# Designing a nanobody against sporulation protein YlmC

How does a binder grip a surface that mixes charged side chains with glycine, proline and aromatic rings? Charges need partners to repay the cost of shedding water, while rings and exposed backbone need a close fit. Our target, the PRC-barrel domain sporulation protein YlmC from the Terrabacteria group, poses both problems on a patch of loops and helices.

Target sequence: MTQERSTPLVRLADTHLTLASDLDDIRGRDVVDRNGDEVGEVEDLVIDPGERRVRMLEVGSGGFLGIGEKKQLIPVDAVTGVNDVVHIETAREHVASGPEYDPDIVQEPEYAASVYDHYGYPPFWSPGYIYPGFPFYGAGPR

Starting nanobody: QVQLVESGGGLVQVGGSLRLSCVVSGSIDSIRKTGWYRQAPGKRREMVADIFYNGYTFYAGSVKGRFTISRDNAKKTSYLQMNNVKPEDTGVYYCRLIDFDEYWGQGTQVTVSS

Folding the sequences together gives this model.
Amino acid sequence: MTQERSTPLVRLADTHLTLASDLDDIRGRDVVDRNGDEVGEVEDLVIDPGERRVRMLEVGSGGFLGIGEKKQLIPVDAVTGVNDVVHIETAREHVASGPEYDPDIVQEPEYAASVYDHYGYPPFWSPGYIYPGFPFYGAGPR
Amino acid sequence: QVQLVESGGGLVQVGGSLRLSCVVSGSIDSIRKTGWYRQAPGKRREMVADIFYNGYTFYAGSVKGRFTISRDNAKKTSYLQMNNVKPEDTGVYYCRLIDFDEYWGQGTQVTVSS
């Protein structure tokens, strides 16, 4: 097989793994878009257990994203900065139109590829991928 | 605002070649991804090729080795070079651009005839 590594993505909450630093755990923080508009709240982290890296944010918002428990996955590649909130470069309307989160399919490569496609980032398994150094602290530490 | 203008569609014989162009207008300094999609009559729209900001390209299996996506950043233009075309390549081809949002072109018809 000449395919990429097939390490499935998993939710951090569904594992026994813990983050190495409390500064890396941004669950509970609000997410704002490139214009400062509210997108939602980080509810969980989607990780690559093989490389021990956070790949996507699980972001939930009942008010913005619609009725009920509507959630979206946002690649960490979209994060431009982290302070008391998480800043992303994507417009909130584009987040809202993304693939809906489904915990039964988060592990499937085709689903993860569709999320990367929506945001326009190369998938993390693509040749020449450079991890964005998550979490970001902008131009300097906060 | 950003607009996408496609050109280069038309009639092409089986085994022939055609080059589609997608010109981006508007104030945009970086493009995260440009792609080409197609829709045959009675079928769902499907991805054909993508080119990302870092140069990574991705192709549908049905076109790999025959089609090449490329871009010219100075001209704000992406290209789809279609070689060795087949009847199943017939359809409307759409340009798609992702920056911080998503944009689509109006589509250009490609018809492969024997």

All structures and outcomes here are predictions, with no measured affinities behind them. Residues are numbered sequentially along each chain, not by an antibody scheme.

At the start, binder K33 (CDR1) and R96 (CDR3) form salt bridges with target D117, and binder R32 forms one with target E89. In CDR2, F52, Y53 and Y56 cover parts of the target loop from G120 to P127. Each trial mutates the binder and is compared with the baseline, the best design so far.

## Trial 1: F58E

F58E scores above the starting design and becomes the baseline. In CDR2, F58 has no lasting target contact, and the glutamate only grazes target P123. Replacing an unused hydrophobic ring with a water-friendly group may help, but the contacts do not explain the gain.

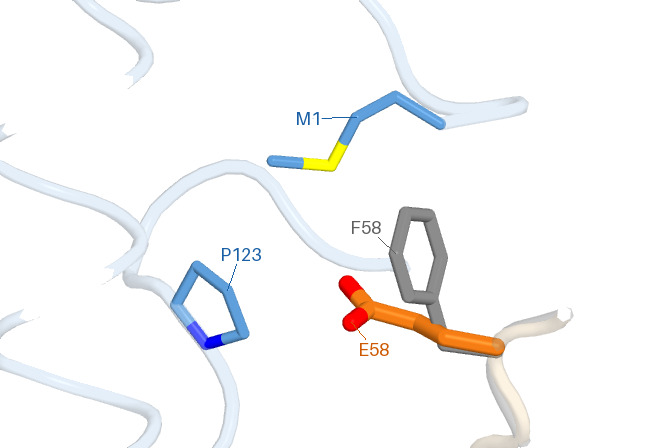
F58E near target M1 and P123, with the old side chain gray, the new one orange and target residues blue. Each close-up shows one of several predicted models, with close polar atoms joined by dashes; the text follows the consensus of the predictions, so the two can differ.

## Trial 2: D29Y

D29Y scores far below the baseline. The CDR1 aspartate has no stable target contact to lose, yet with tyrosine the complex cannot be placed reliably. The contacts offer no explanation.

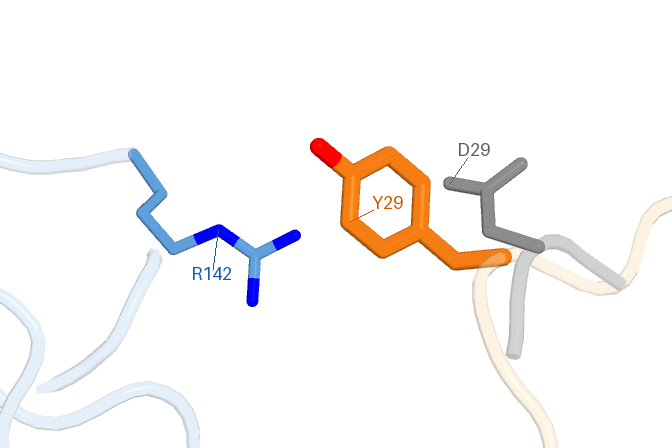
D29Y with target R142.

## Trial 3: N54L

With N54L, the design scores far below the baseline. In CDR2, N54 brushes target P122, P127 and G128. Leucine is similar in size but has no polar amide, and the variant's binding position is too uncertain to show why it suffers.

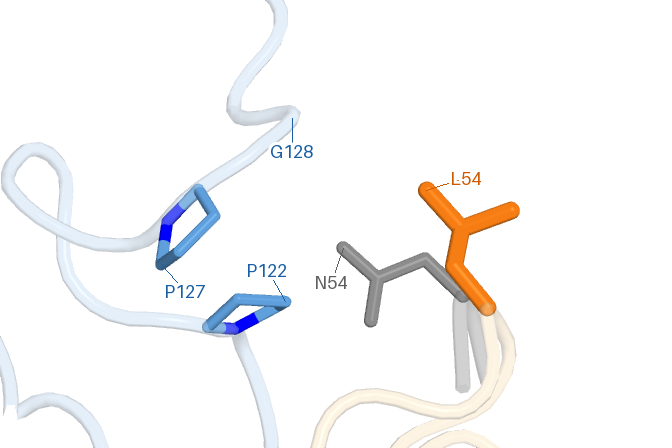
N54L, laid onto the earlier design's pose, with target P122, P127 and G128.

## Trial 4: D99Y

D99Y also scores far below the baseline. The CDR3 aspartate lightly touches target Y119, and no dependable arrangement emerges with tyrosine. A bulky ring may disturb the loop, whose neighboring residues I98 and F100 both meet the target.

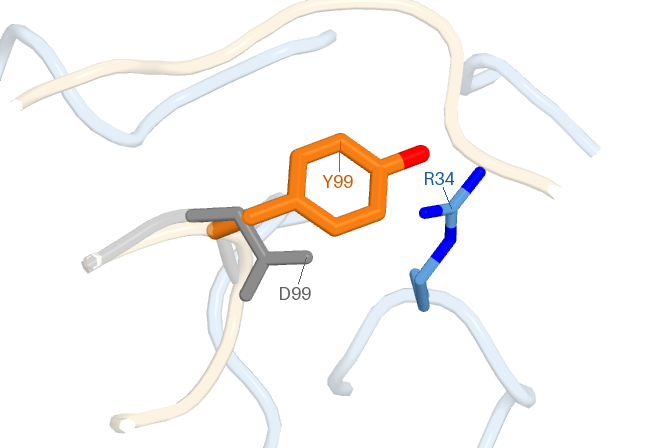
D99Y with target R34.

## Trial 5: I28V/D29Y

The pair I28V/D29Y scores far below the baseline. Neither original CDR1 residue holds a target contact, and the variant's docking is uncertain. Shortening residue 28 by one carbon does not rescue D29Y.

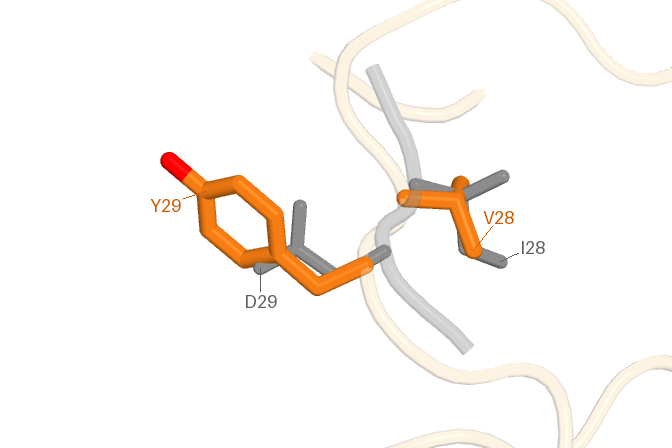
I28V/D29Y, with no target residue close enough to draw.

## Trial 6: N54L/F100G

N54L/F100G scores far below the baseline, with no reliable placement. In CDR3, F100 rests against target R34 and E89, and its backbone hydrogen-bonds to that of target A91. Glycine removes the ring, but N54L fares as badly alone, so we cannot blame F100G.

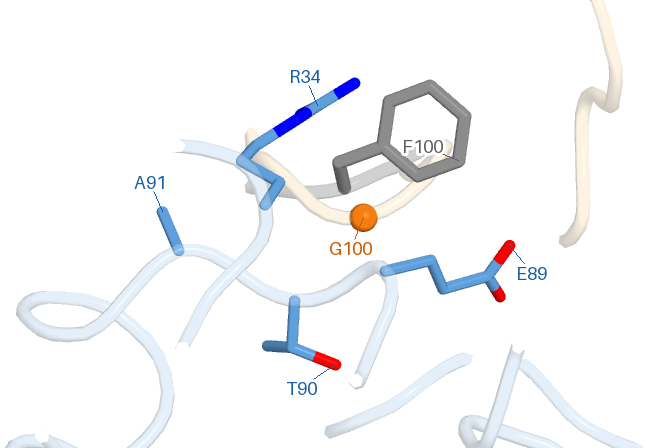
F100G with target R34, E89, T90 and A91.

## Trial 7: D29Y/N54L/F100G

Combining D29Y/N54L/F100G gives a design that scores far below the baseline. All three CDRs change, and the complex remains ill-defined. Adding a ring at 29 does not make up for the previous pair on this background.

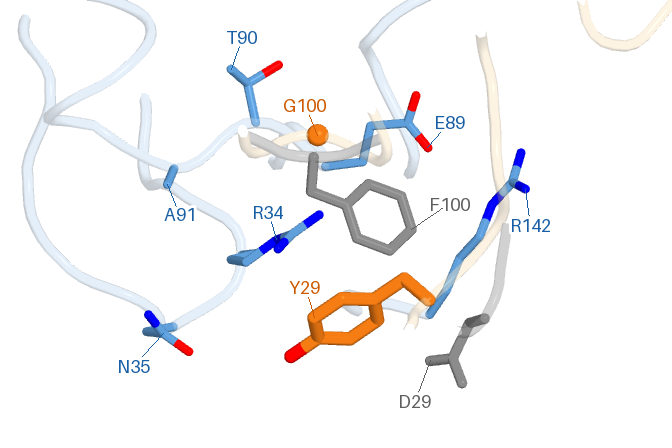
F100G and D29Y with target R34, N35, E89, T90, A91 and R142.

## Trial 8: D101V/E102L

D101V/E102L scores far below the baseline. In CDR3, D101 skims target A91 and H94, while E102 lies against H94. With both acids made hydrophobic, no trustworthy pose remains. This edge may prefer polar groups, although the two effects cannot be separated.

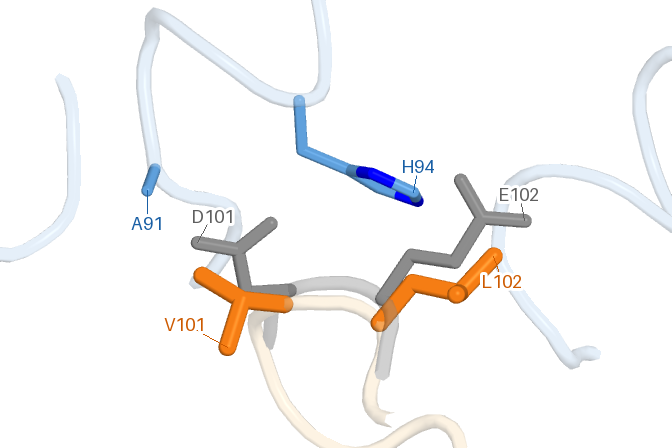
D101V/E102L with target A91 and H94.

## Trial 9: R96H

R96H scores below the baseline. The salt bridge to target D117 disappears, and histidine finds no lasting partner. Binder N54 now leans on target P122, while binder E58 comes near the like-charged D117. Histidine is shorter than arginine and mostly neutral, so lost reach and charge plausibly explain the decline.

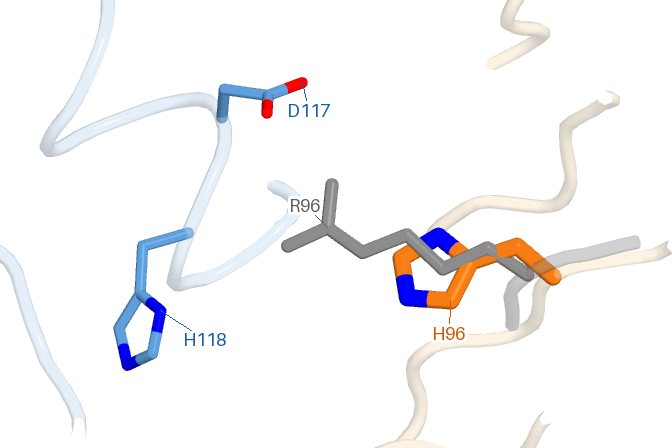
R96H with target D117 and H118.

## Trial 10: D29Y/S30R

For D29Y/S30R, the design scores far below the baseline. Neither original CDR1 residue engages the target, whereas Y29 lies against target R34 and R30 forms a salt bridge with target E89. Both contacts look favorable and leave the decline unexplained: added contacts do not guarantee a better design.

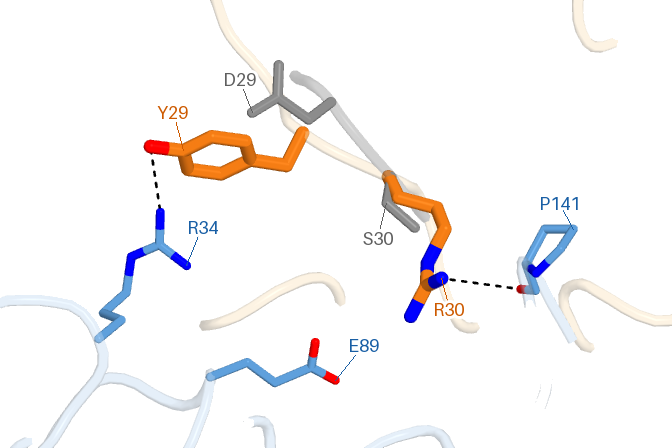
D29Y/S30R with target R34, E89 and P141.

## Trial 11: D29Y/Y53E/F100G

D29Y/Y53E/F100G scores above the baseline, and all three mutations carry forward. Y29 settles against target R34. G100 gives up the ring's contacts with target R34 and E89 but keeps the backbone hydrogen bond to A91. Binder D99 gains a backbone hydrogen bond to target R34, while E53 loses the tyrosine's contact with target P122.

One reading is that tyrosine takes over at R34, where an aromatic face suits arginine's flat charged group, while glycine lets CDR3 adjust. Yet trial 7 also contains both mutations, so their company matters, and no single mutation earns the credit.

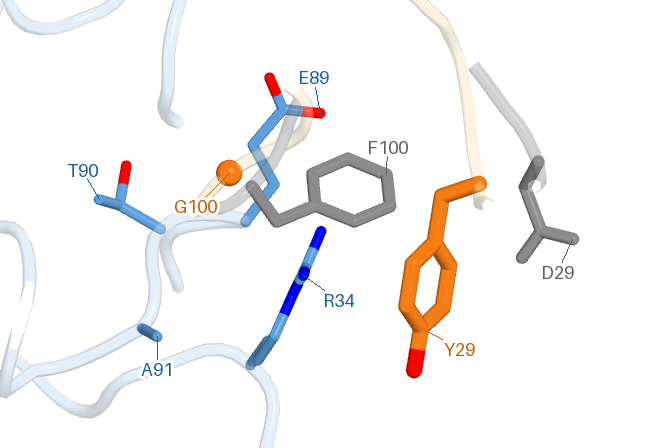
F100G and D29Y with target R34, E89, T90 and A91.

## Trial 12: N54G/G100S

N54G/G100S scores far below the new baseline and lacks a credible pose. Glycine removes the side chain that brushes target P122, P127 and G128. Serine may alter the backbone geometry that lets residue 100 bond to target A91. Either change could be responsible.

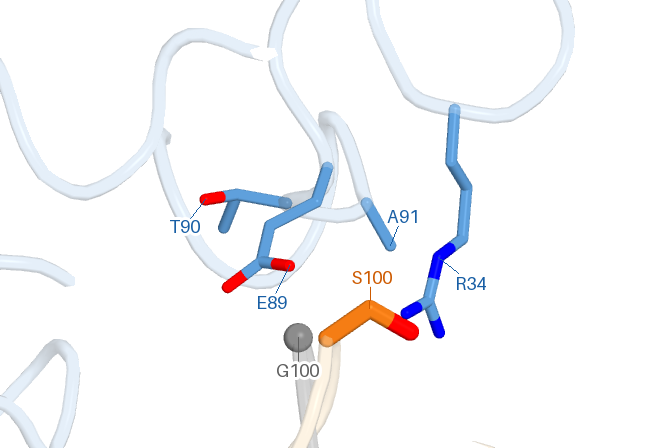
G100S, laid onto the earlier design's pose, with target R34, E89, T90 and A91.

## Trial 13: K33Q

On its own, K33Q scores far below the baseline. K33 forms a salt bridge with target D117, hydrogen-bonds to its backbone and lies against target G120. Glutamine can donate hydrogen bonds but carries no charge, and the docking becomes uncertain. The positive charge probably matters, especially with binder D50 also near D117.

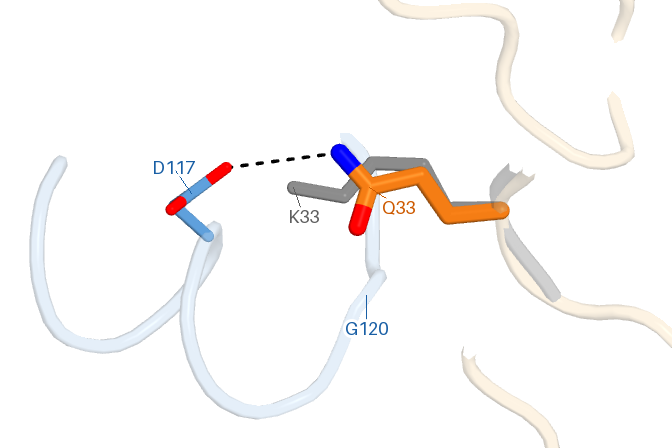
K33Q with target D117 and G120.

## Trial 14: I28V/N54L

I28V/N54L scores above the baseline and replaces it. Residue 28 stays clear of the target, while L54 trades asparagine's glancing contacts for a hydrophobic contact with target I130.

Leucine suits isoleucine, but N54L scores far below the baseline in trial 3. The mutations from trial 11, perhaps the adjacent Y53E, may let it fit, or I28V may contribute indirectly.

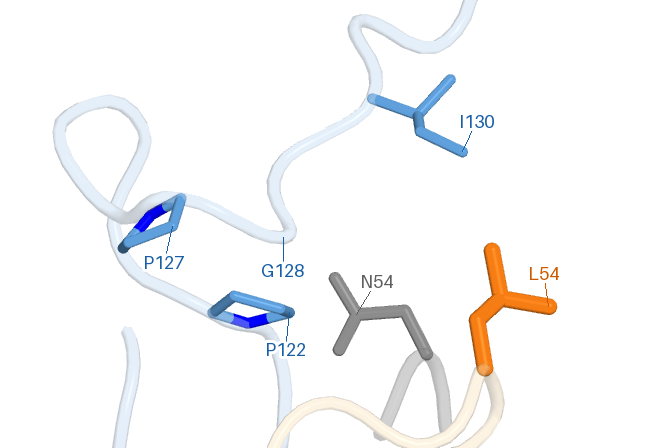
N54L with target P122, P127, G128 and I130.

## Trial 15: K33Y

K33Y scores far below the baseline, leaving no well-defined complex. Tyrosine offers bulk and a hydroxyl but cannot replace lysine's salt bridge to target D117. As with glutamine, the missing charge is a likely cause.

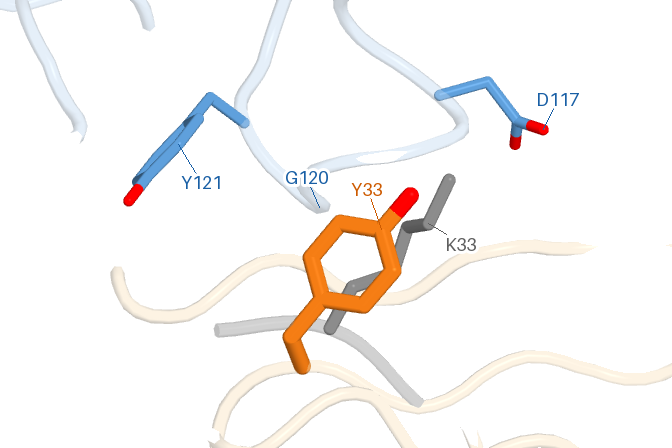
K33Y, laid onto the earlier design's pose, with target D117, G120 and Y121.

## Trial 16: Y29D/E58M/I98T

The triple mutation Y29D/E58M/I98T scores far below the baseline and cannot be positioned with confidence. It removes the ring beside target R34, replaces the glutamate skimming target P123 and S126, and puts a smaller, polar residue where I98 meets target Y119 and G120. Lost packing is a plausible cause, but we cannot assign it to one position.

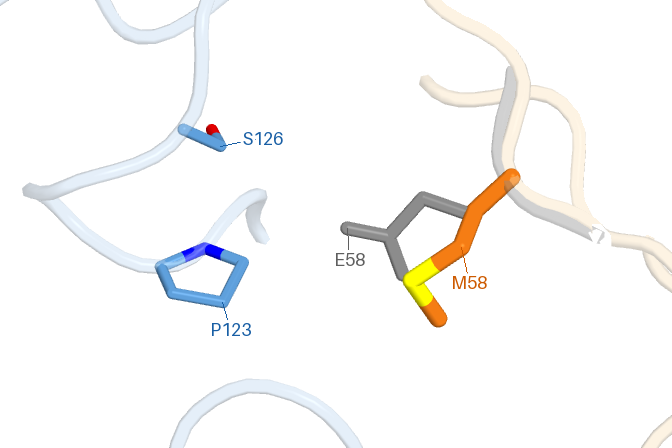
E58M, laid onto the earlier design's pose, with target P123 and S126.

## Trial 17: R96N/G100A

R96N/G100A scores far below the baseline, and its pose is unreliable. Asparagine cannot form arginine's salt bridge with target D117, echoing R96H. Alanine may also restrict the backbone that bonds to target A91, though that effect is not isolated.

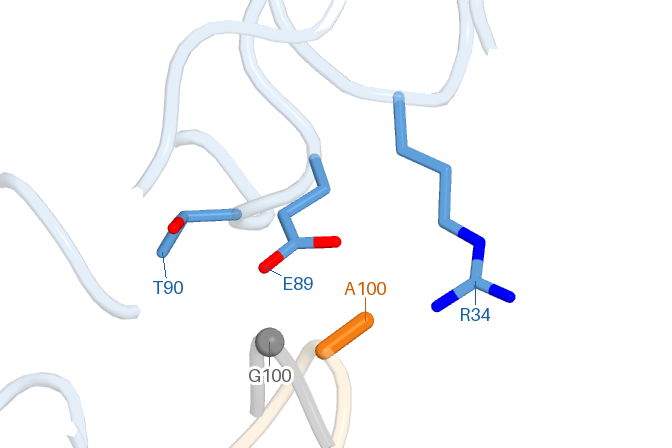
G100A with target R34, E89 and T90.

## What the target wants

The best design comes from trial 14 and carries I28V/D29Y/Y53E/N54L/F58E/F100G. It scores far above the start, with a confidently predicted interface.

Final nanobody: QVQLVESGGGLVQVGGSLRLSCVVSGSVYSIRKTGWYRQAPGKRREMVADIFELGYTEYAGSVKGRFTISRDNAKKTSYLQMNNVKPEDTGVYYCRLIDGDEYWGQGTQVTVSS

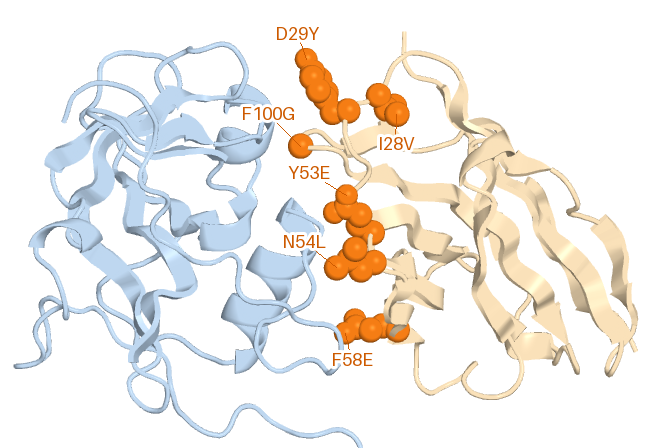
The final complex, with the target pale blue, the binder pale orange and side chains that differ from the start as orange spheres.

The predictions favor long, positive side chains at binder positions 33 and 96, facing target D117. Binder R32 pairs with target E89, and the aromatic F52 and Y56 cover the target's proline-rich loop, although these three are never mutated. Hydrophobic I98 meets target Y119 and G120, and E102 lies against target H94.

Other preferences depend on context. Tyrosine at binder 29 against target R34, and glycine at 100 bonded to target A91, are favored together with E53. Leucine at 54 reaches target I130 on that background with V28. Glutamate is favored over phenylalanine at 58, despite little contact.

The predictions argue against removing the charge at 33 or 96, placing tyrosine at 99, or making 101 and 102 hydrophobic together. They also caution against judging a mutation on one background, since D29Y and N54L each score far below the baseline alone, yet both belong to the best design.